Interviewer: The target is the Stage 0 sporulation protein A homolog from Flavonifractor plautii: MKRSILVVDQSLDYCRWVTHALNGPMTEVLSALSTDEAIKFYTKYRFCLVIIDGVLAEQNKTRLLKILRETRVVPILALLPSVTSEKRTLFLRGGATAVLEKSCLVSELVAQTESLINLYLALNPEDGQFYTLAYGMDFIIDYMRHQLILDGEPIDMPRKEFEVLYDLARHPNQVLSAEQLYAHVWPDESCFNADASIKNHIMKIRKKLARYGKDCIRNVWGVGYSFSYPG

The starting binder is this nanobody: QVQLVEYGGGSVQAGGYLRLSCVASGSTFGIFIMGWYRQAPGKERELVASIEDNGETHYADSVKGRFTISRDNAKNTVYLQMNSLKPEDTAVYYCAAAQVLPKITYYWGQGTQVTVSS

The predicted pose of the binder on its target:
Amino acid sequence: MKRSILVVDQSLDYCRWVTHALNGPMTEVLSALSTDEAIKFYTKYRFCLVIIDGVLAEQNKTRLLKILRETRVVPILALLPSVTSEKRTLFLRGGATAVLEKSCLVSELVAQTESLINLYLALNPEDGQFYTLAYGMDFIIDYMRHQLILDGEPIDMPRKEFEVLYDLARHPNQVLSAEQLYAHVWPDESCFNADASIKNHIMKIRKKLARYGKDCIRNVWGVGYSFSYPG
Amino acid sequence: QVQLVEYGGGSVQAGGYLRLSCVASGSTFGIFIMGWYRQAPGKERELVASIEDNGETHYADSVKGRFTISRDNAKNTVYLQMNSLKPEDTAVYYCAAAQVLPKITYYWGQGTQVTVSS
């Protein structure tokens, strides 16, 4: 249930750079190293954004852009080694939604990406469901807005508690160890005392859920924790 | 803005049945989860049944096998068939709609009284 981005570039190293910049708990990046592979993935999977190497897209007079546009209405970000007014116009008329230089800062790439994805999801509410977990009408999580709703009421929750809850809820009936949960929520931190940290967060989450009669997190003795929606 | 109006409440003897309906009006935003909550005197409001936009239904344990939720999209109406009613089913029943996108928003009806006498 992640936002999926298709990156189309012949350079594996560049695809990895984009993936590192954009990948995360809520975002999955799939790389296509050719136009044929891009078309195959585009017809097989659903994406909320396509990022295309402008040099590759320029082949056959932007025919790839036209094919993608005619297949589905998904935002297309073209990346060019240099952006002139002439090239920008060519790509925009050819079906690109936006154009950016490949030499842009990571912060510019991220900002442009989020802007396009947010617009797409606002206009396509059904596709936005991938970022919202609804268990009946009484337990709803909107990860993009960091919002838990219980019985129609928004629940105030510290960010790390919310992230632990979401990680469990997105893997229903699957046991996650304290080490797995810690690594997912604190990816750049050493796991010195994951058991104690996760146990404390789970305790606080349970206390908040119990106010609404929600008993959704089970201990699996000696293994970890599991989310189960009783309904 | 969505408005919800409940119909079909009333008084019935234990073992009887009632059918509630809820008509939705106003602007619609595509995806709604529809459901029924109830609140008995001195108790907190509790979910009775819900029907998701993907067709999935959910029931409280206390009503499983006795109550059935359904919807008629052509009439913008959700129904709650309540069979084998018990005195503990006595409550105000509220229709609810949850719009999941673009933002999670709930709409509530004003409620209809259901009374089950022994």
């Amino acid at each position: 249930m992640k936002r999926s981005i298709l990156v189309v570039d012949q350079s594996l190293d560049y695809c990895r750079w984009v993936t590192h910049a954009l990948n995360g708990p809520m975002t999955e990046v799939l790389s296509a190293l050719s136009t044929d592979e891009a078309i195959k993935f585009y017809t097989k999977y659903r994406f909320c954004l396509v990022i295309i190497d402008g040099v590759l897209a320029e082949q056959n007079k932007t025919r790839l852009l036209k094919i993608l546009r005619e297949t589905r209405v998904v935002p297309i970000l073209a990346l060019l080694p240099s952006v002139t007014s002439e090239k920008r116009t060519l790509f925009l008329r050819g079906g690109a939604t936006a154009v950016l230089e490949k030499s842009c800062l990571v912060s510019e790439l991220v900002a442009q990406t989020e802007s396009l994805i947010n617009l797409y999801l606002a206009l396509n509410p059904e596709d936005g469901q991938f970022y919202t977990l609804a268990y009946g009408m009484d337990f709803i999580i909107d990860y993009m807005r960091h919002q838990l709703i219980l019985d129609g009421e928004p629940i105030d929750m510290p960010r790390k508690e919310f992230e632990v809850l979401y990680d469990l809820a997105r893997h229903p009936n699957q046991v996650l160890s304290a080490e797995q949960l810690y690594a997912h929520v604190w990816p750049d931190e050493s796991c010195f005392n994951a058991d104690a940290s996760i146990k404390n967060h789970i305790m606080k989450i349970r206390k908040k859920l119990a106010r609404y009669g929600k008993d959704c997190i089970r201990n699996v003795w000696g293994v970890g924790y599991s989310f189960s929606y009783p309904g | 803005q969505v408005q919800l109006v409940e119909y079909g409440g009333g008084s019935v003897q234990a073992g009887g049945y009632l059918r509630l309906s809820c008509v939705a009006s106003g602007s619609t935003f595509g995806i709604f989860i529809m459901g029924w909550y109830r609140q008995a005197p001195g108790k907190e409001r509790e979910l009775v049944a819900s029907i998701e936009d993907n067709g999935e239904t959910h029931y409280a344990d206390s009503v499983k096998g006795r109550f059935t939720i359904s919807r008629d999209n052509a009439k913008n109406t959700v129904y709650l068939q309540m069979n084998s009613l018990k005195p503990e089913d006595t409550a105000v029943y509220y229709c609810a709609a949850a719009q999941v996108l673009p933002k999670i928003t709930y709409y509530w009806g004003q409620g209809t009284q259901v009374t089950v006498s022994s």

How does it sit?

Designer: Numbering sequentially along each chain, binder residues I33, Y37, L47, S50, A96 and Y106 surround M137 in a target loop. CDR3 also reaches the target's strand residues I140, D142 and I149, and helical P125 and R145. These structures and binding effects may be plausible, but all are computed, not measured.

Interviewer: What happens with E52I and I104V in the binder?

Designer: The modelled interface deteriorates sharply. E52 in CDR2 hydrogen-bonds to the backbone of target G136, while I104 in CDR3 rests against I140, D142 and I149. Isoleucine cannot make that side-chain bond and valine has less reach, but the mutant cannot be placed reliably, so the cause is uncertain.

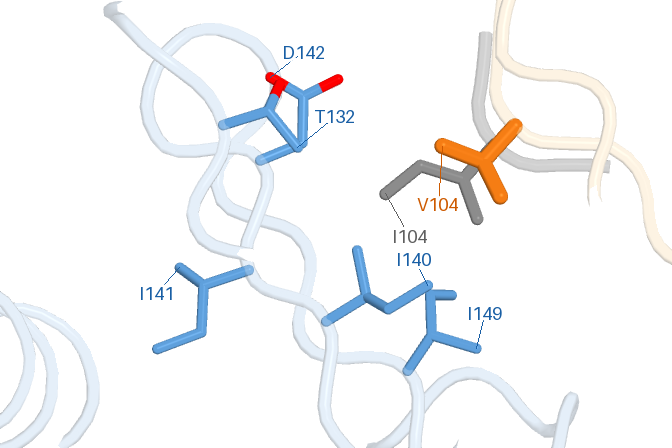
I104V laid onto the earlier pose, with the old side chain gray, the new one orange, and target residues including I140, D142 and I149 blue. Dashes in these pictures mark polar contacts in a single prediction; only those that persist from model to model count as bonds in the text.

Interviewer: And I33S, in CDR1?

Designer: The modelled interface deteriorates. I33 lies against target G136 and M137, and with serine no dependable pose emerges. A small polar group probably covers the methionine less well.

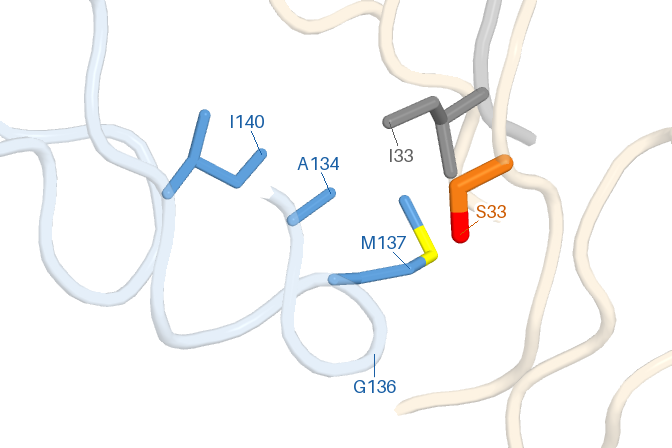
I33S beside target A134, G136, M137 and I140.

Interviewer: What about P102R, in CDR3?

Designer: The modelled interface is essentially unchanged. Arginine keeps the backbone hydrogen bond to target R145 and adds contact with P125, but binder V100 leaves target T132, perhaps an even trade. The starting design remains the current lead.

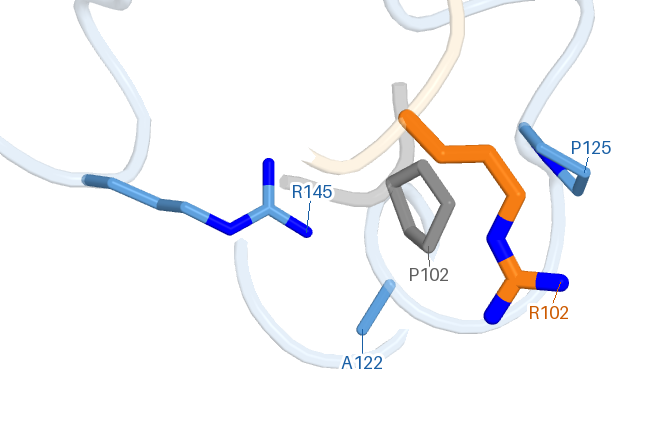
P102R with target A122, P125 and R145.

Interviewer: How does D53N fare, in CDR2?

Designer: It improves the modelled interface and becomes the current lead. Aspartate has no steady contact, and asparagine only brushes target Q129. The pose shifts, however: binder I33 gains target A134 and I140, and binder Y37 trades its hydrogen bond with D151 for one to the M137 backbone. Removing a negative charge may suit this rather acidic surface.

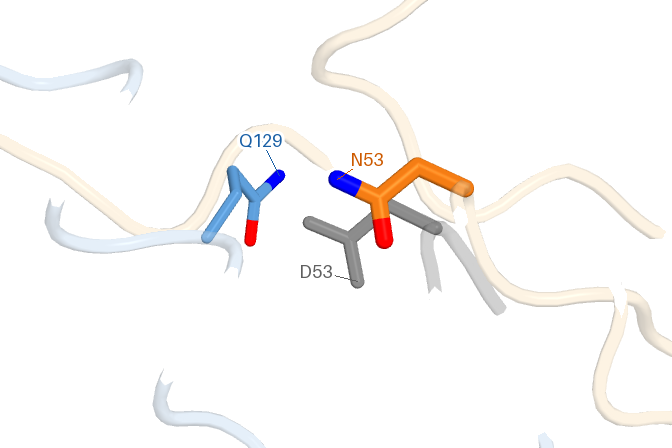
D53N near target Q129, with the old binder laid onto the new pose.

Interviewer: Suppose E52K, A98L, V100Y and P102F come together.

Designer: The modelled interface improves greatly, and all four carry forward. In a shifted pose, position 52 moves its hydrogen bond from the backbone of target A134 to that of T132. L98 keeps alanine's contact with target M137 and adds I140. Where valine touches target T132 and I140, Y100 lies along P125, G128 and Q129 and hydrogen-bonds to D142 and R145. F102 meets target L119 and A122, where proline offers only a backbone bond to R145. CDR1 also gains contacts with P125 and Q129. Larger side chains plausibly fill the site better, though no replacement can take sole credit.

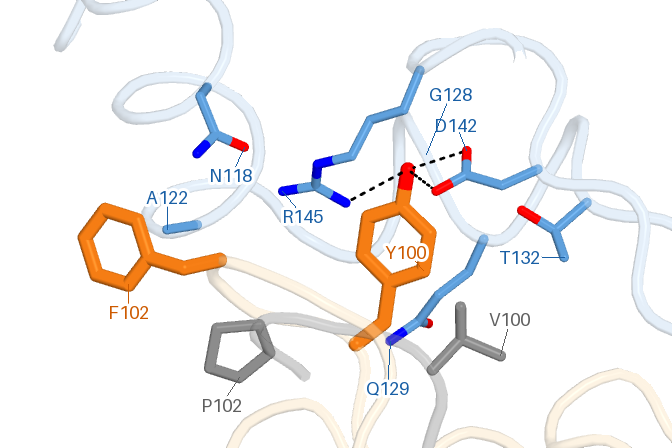
V100Y and P102F among target residues including A122, Q129, D142 and R145.

Interviewer: What does H58Q do, in CDR2?

Designer: The modelled interface deteriorates badly. Histidine contacts target Y135, G136, Y229 and G231, whereas glutamine retains only Y229. CDR1 loses its new contacts too, despite gains elsewhere. A flexible amide seems a poor substitute for the ring's packing surface.

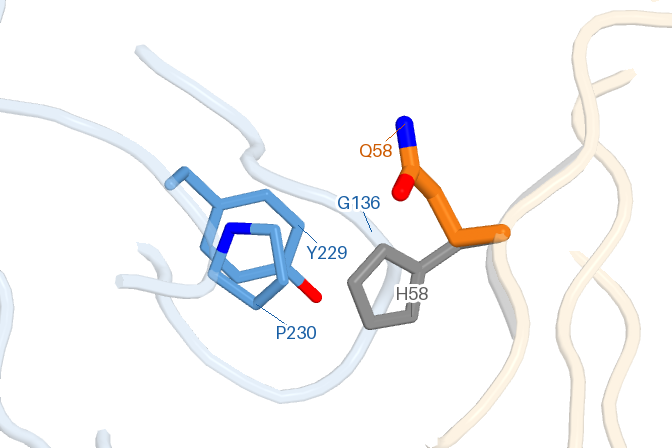
H58Q near target G136, Y229 and P230, with the old binder laid onto the new pose.

Interviewer: And S50G with Y100A?

Designer: There is a severe deterioration of the modelled interface, with no trustworthy pose. Glycine removes the CDR2 side chain touching target G136 and M137, and alanine removes the ring and hydroxyl reaching D142 and R145. Either loss could be responsible.

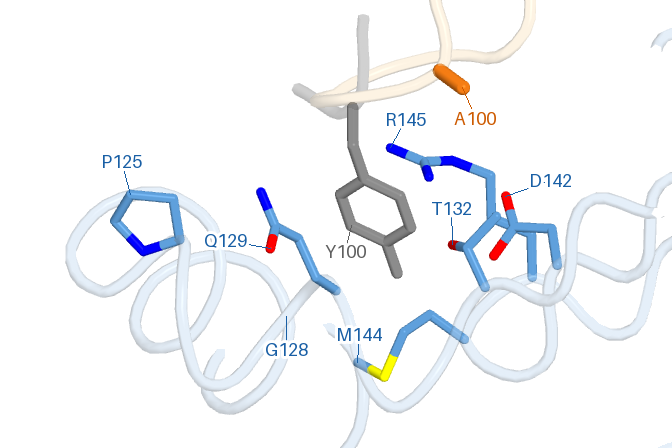
Y100A with target residues including P125, Q129, D142 and R145.

Interviewer: How about H58L with L101R?

Designer: The modelled interface improves, making this mutant the current lead. L58 gives up target Y229 and G231 but, unlike glutamine, keeps Y135 and G136, suggesting that those matter more. In CDR3, R101 preserves the backbone bond to target R145 and adds a hydrogen bond to the backbone of A122, which a leucine side chain cannot supply. The contributions of the two replacements cannot be separated.

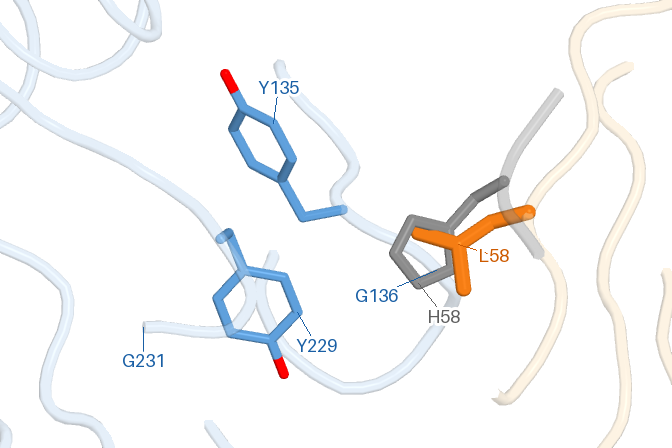
H58L beside target Y135, G136, Y229 and G231.

Interviewer: What comes of A96P and Y106L, at opposite ends of CDR3?

Designer: The modelled interface holds about level, so neither is kept. Position 96 still touches target M137, and position 106 still touches G152. Tyrosine's hydrogen bond to the M137 backbone disappears, but binder Y37 gains one there, possibly compensating.

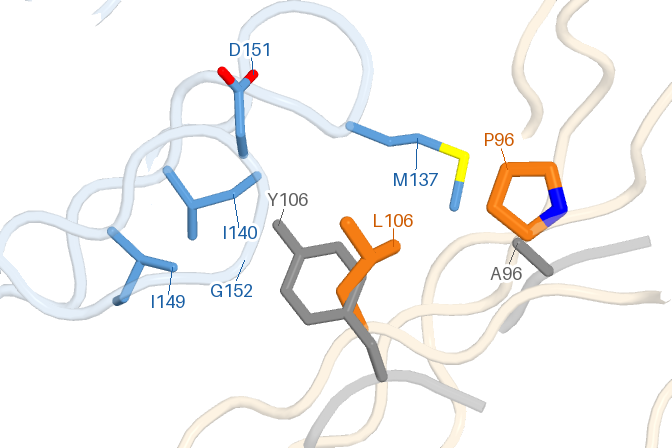
Y106L and A96P near target residues including M137, I149 and G152.

Interviewer: And G30T with Y100F?

Designer: This pair makes the modelled interface deteriorate steeply. Lacking the hydroxyl, F100 loses the hydrogen bonds to target D142 and R145 and only skims the site. In CDR1, T30 touches target P125 but gives up glycine's backbone bond to Q129. The hydroxyl looks important, although G30T may share the blame.

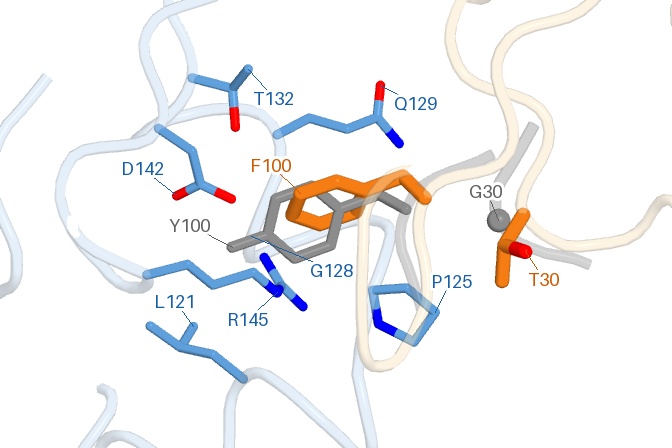
Y100F and G30T with target residues including P125, Q129, D142 and R145.

Interviewer: What about Y100W with I104A?

Designer: Again the modelled interface deteriorates greatly. Tryptophan contacts target T132, I140, D142 and R145 without tyrosine's hydrogen bonds. A104 loses target D142 and scarcely reaches I149. Both the missing polar bonds and the thinner strand coverage could contribute.

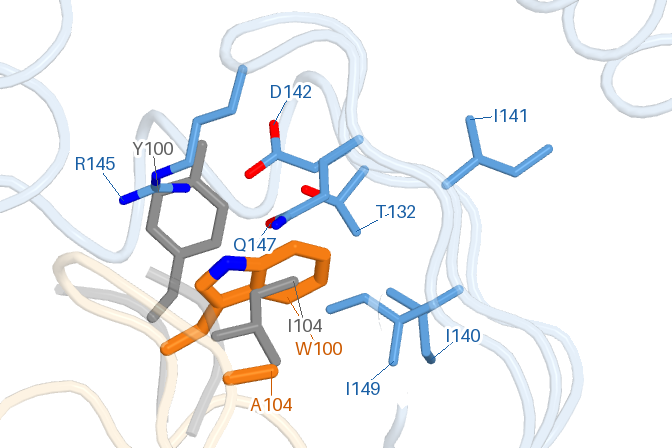
Y100W and I104A near target residues including I140, D142, R145 and I149.

Interviewer: And Y100V by itself?

Designer: The modelled interface deteriorates. Of tyrosine's target contacts, valine keeps only Q129, and binder L98 also loses target M137. This reversion isolates position 100 and favors tyrosine, probably for combining reach with a hydrogen-bonding tip.

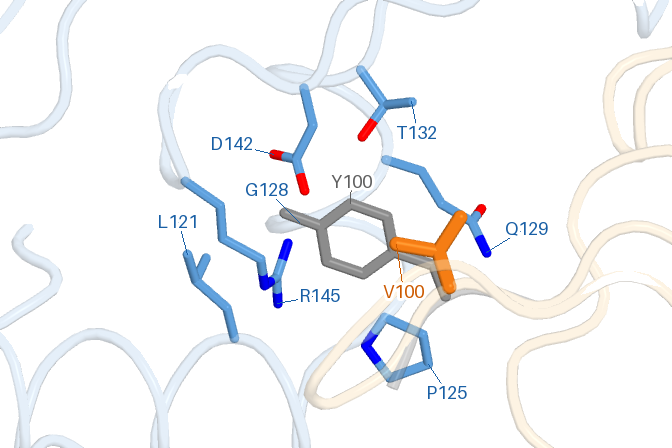
Y100V among target residues including P125, Q129, D142 and R145.

Interviewer: What does A96M do?

Designer: It causes the modelled interface to deteriorate. Methionine keeps alanine's contact with target M137 and adds G136, but its binder neighbors rearrange: I33 and L47 lose M137 while Y106 and W108 gain it. Since compact proline appears tolerated, the longer chain may crowd this pocket.

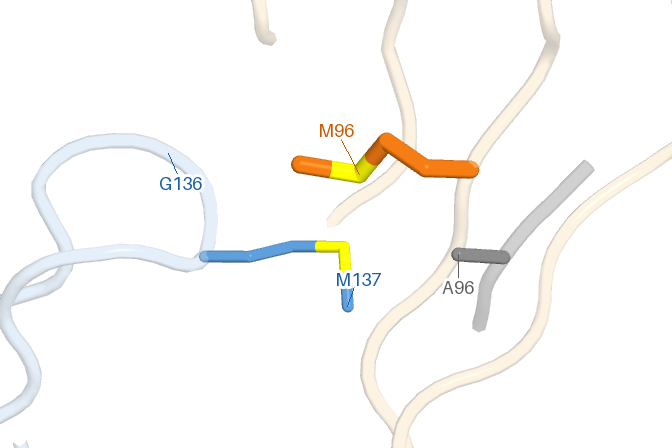
A96M beside target G136 and M137.

Interviewer: How do L98G and R101T fare?

Designer: The modelled interface deteriorates heavily. Without leucine, position 98 loses target I140 and hardly meets M137, from which binder L47 and S50 also withdraw. T101 keeps the backbone bond to target R145 but loses the bond to A122. Lost hydrophobic cover, a floppier loop or the missing bond could each matter.

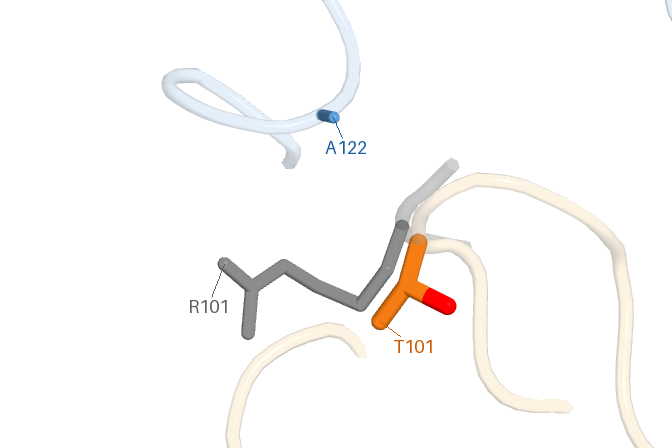
R101T near target A122.

Interviewer: And F102P?

Designer: A large deterioration of the modelled interface follows. The backbone bond to target R145 survives, but contact with L119 and A122 vanishes. As the only replacement, it suggests that the ring's fit against this nonpolar helix patch matters considerably.

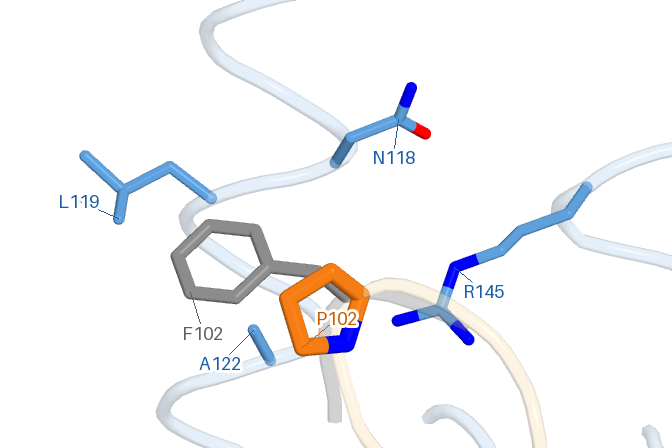
F102P with target N118, L119, A122 and R145.

Interviewer: Which design is best overall?

Designer: The one carrying E52K, D53N, H58L, A98L, V100Y, L101R and P102F. Its modelled interface is greatly improved over the start and is predicted with confidence. Its sequence is: QVQLVEYGGGSVQAGGYLRLSCVASGSTFGIFIMGWYRQAPGKERELVASIKNNGETLYADSVKGRFTISRDNAKNTVYLQMNSLKPEDTAVYYCAALQYRFKITYYWGQGTQVTVSS

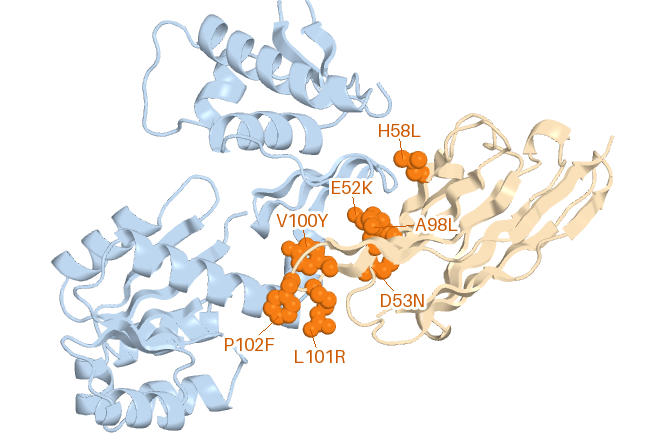
The whole final complex, with the target pale blue, the binder pale orange, and side chains that differ from the start as orange spheres.

Interviewer: So what does this target want from a binder?

Designer: The predictions favor a largely hydrophobic pocket around target M137, formed by binder I33, Y37, L47, S50, a compact residue at 96, and L98. The clearest CDR3 preferences are tyrosine at 100, bonding to target D142 and R145, and phenylalanine at 102, covering L119 and A122. In CDR2, they favor neutral asparagine over aspartate at 53, where it ultimately hydrogen-bonds to target Q129, and a side chain at 58 that stays against Y135 and G136, such as leucine or histidine. Binder R101 and I104 appear useful, though that evidence comes from combined replacements.

They disfavor serine at 33, glutamine at 58, methionine at 96, and shrinking 100 or 102. Mutants with other aromatics at 100 also fare poorly, albeit alongside second replacements, so the safest predicted choice there keeps both the ring and its hydroxyl.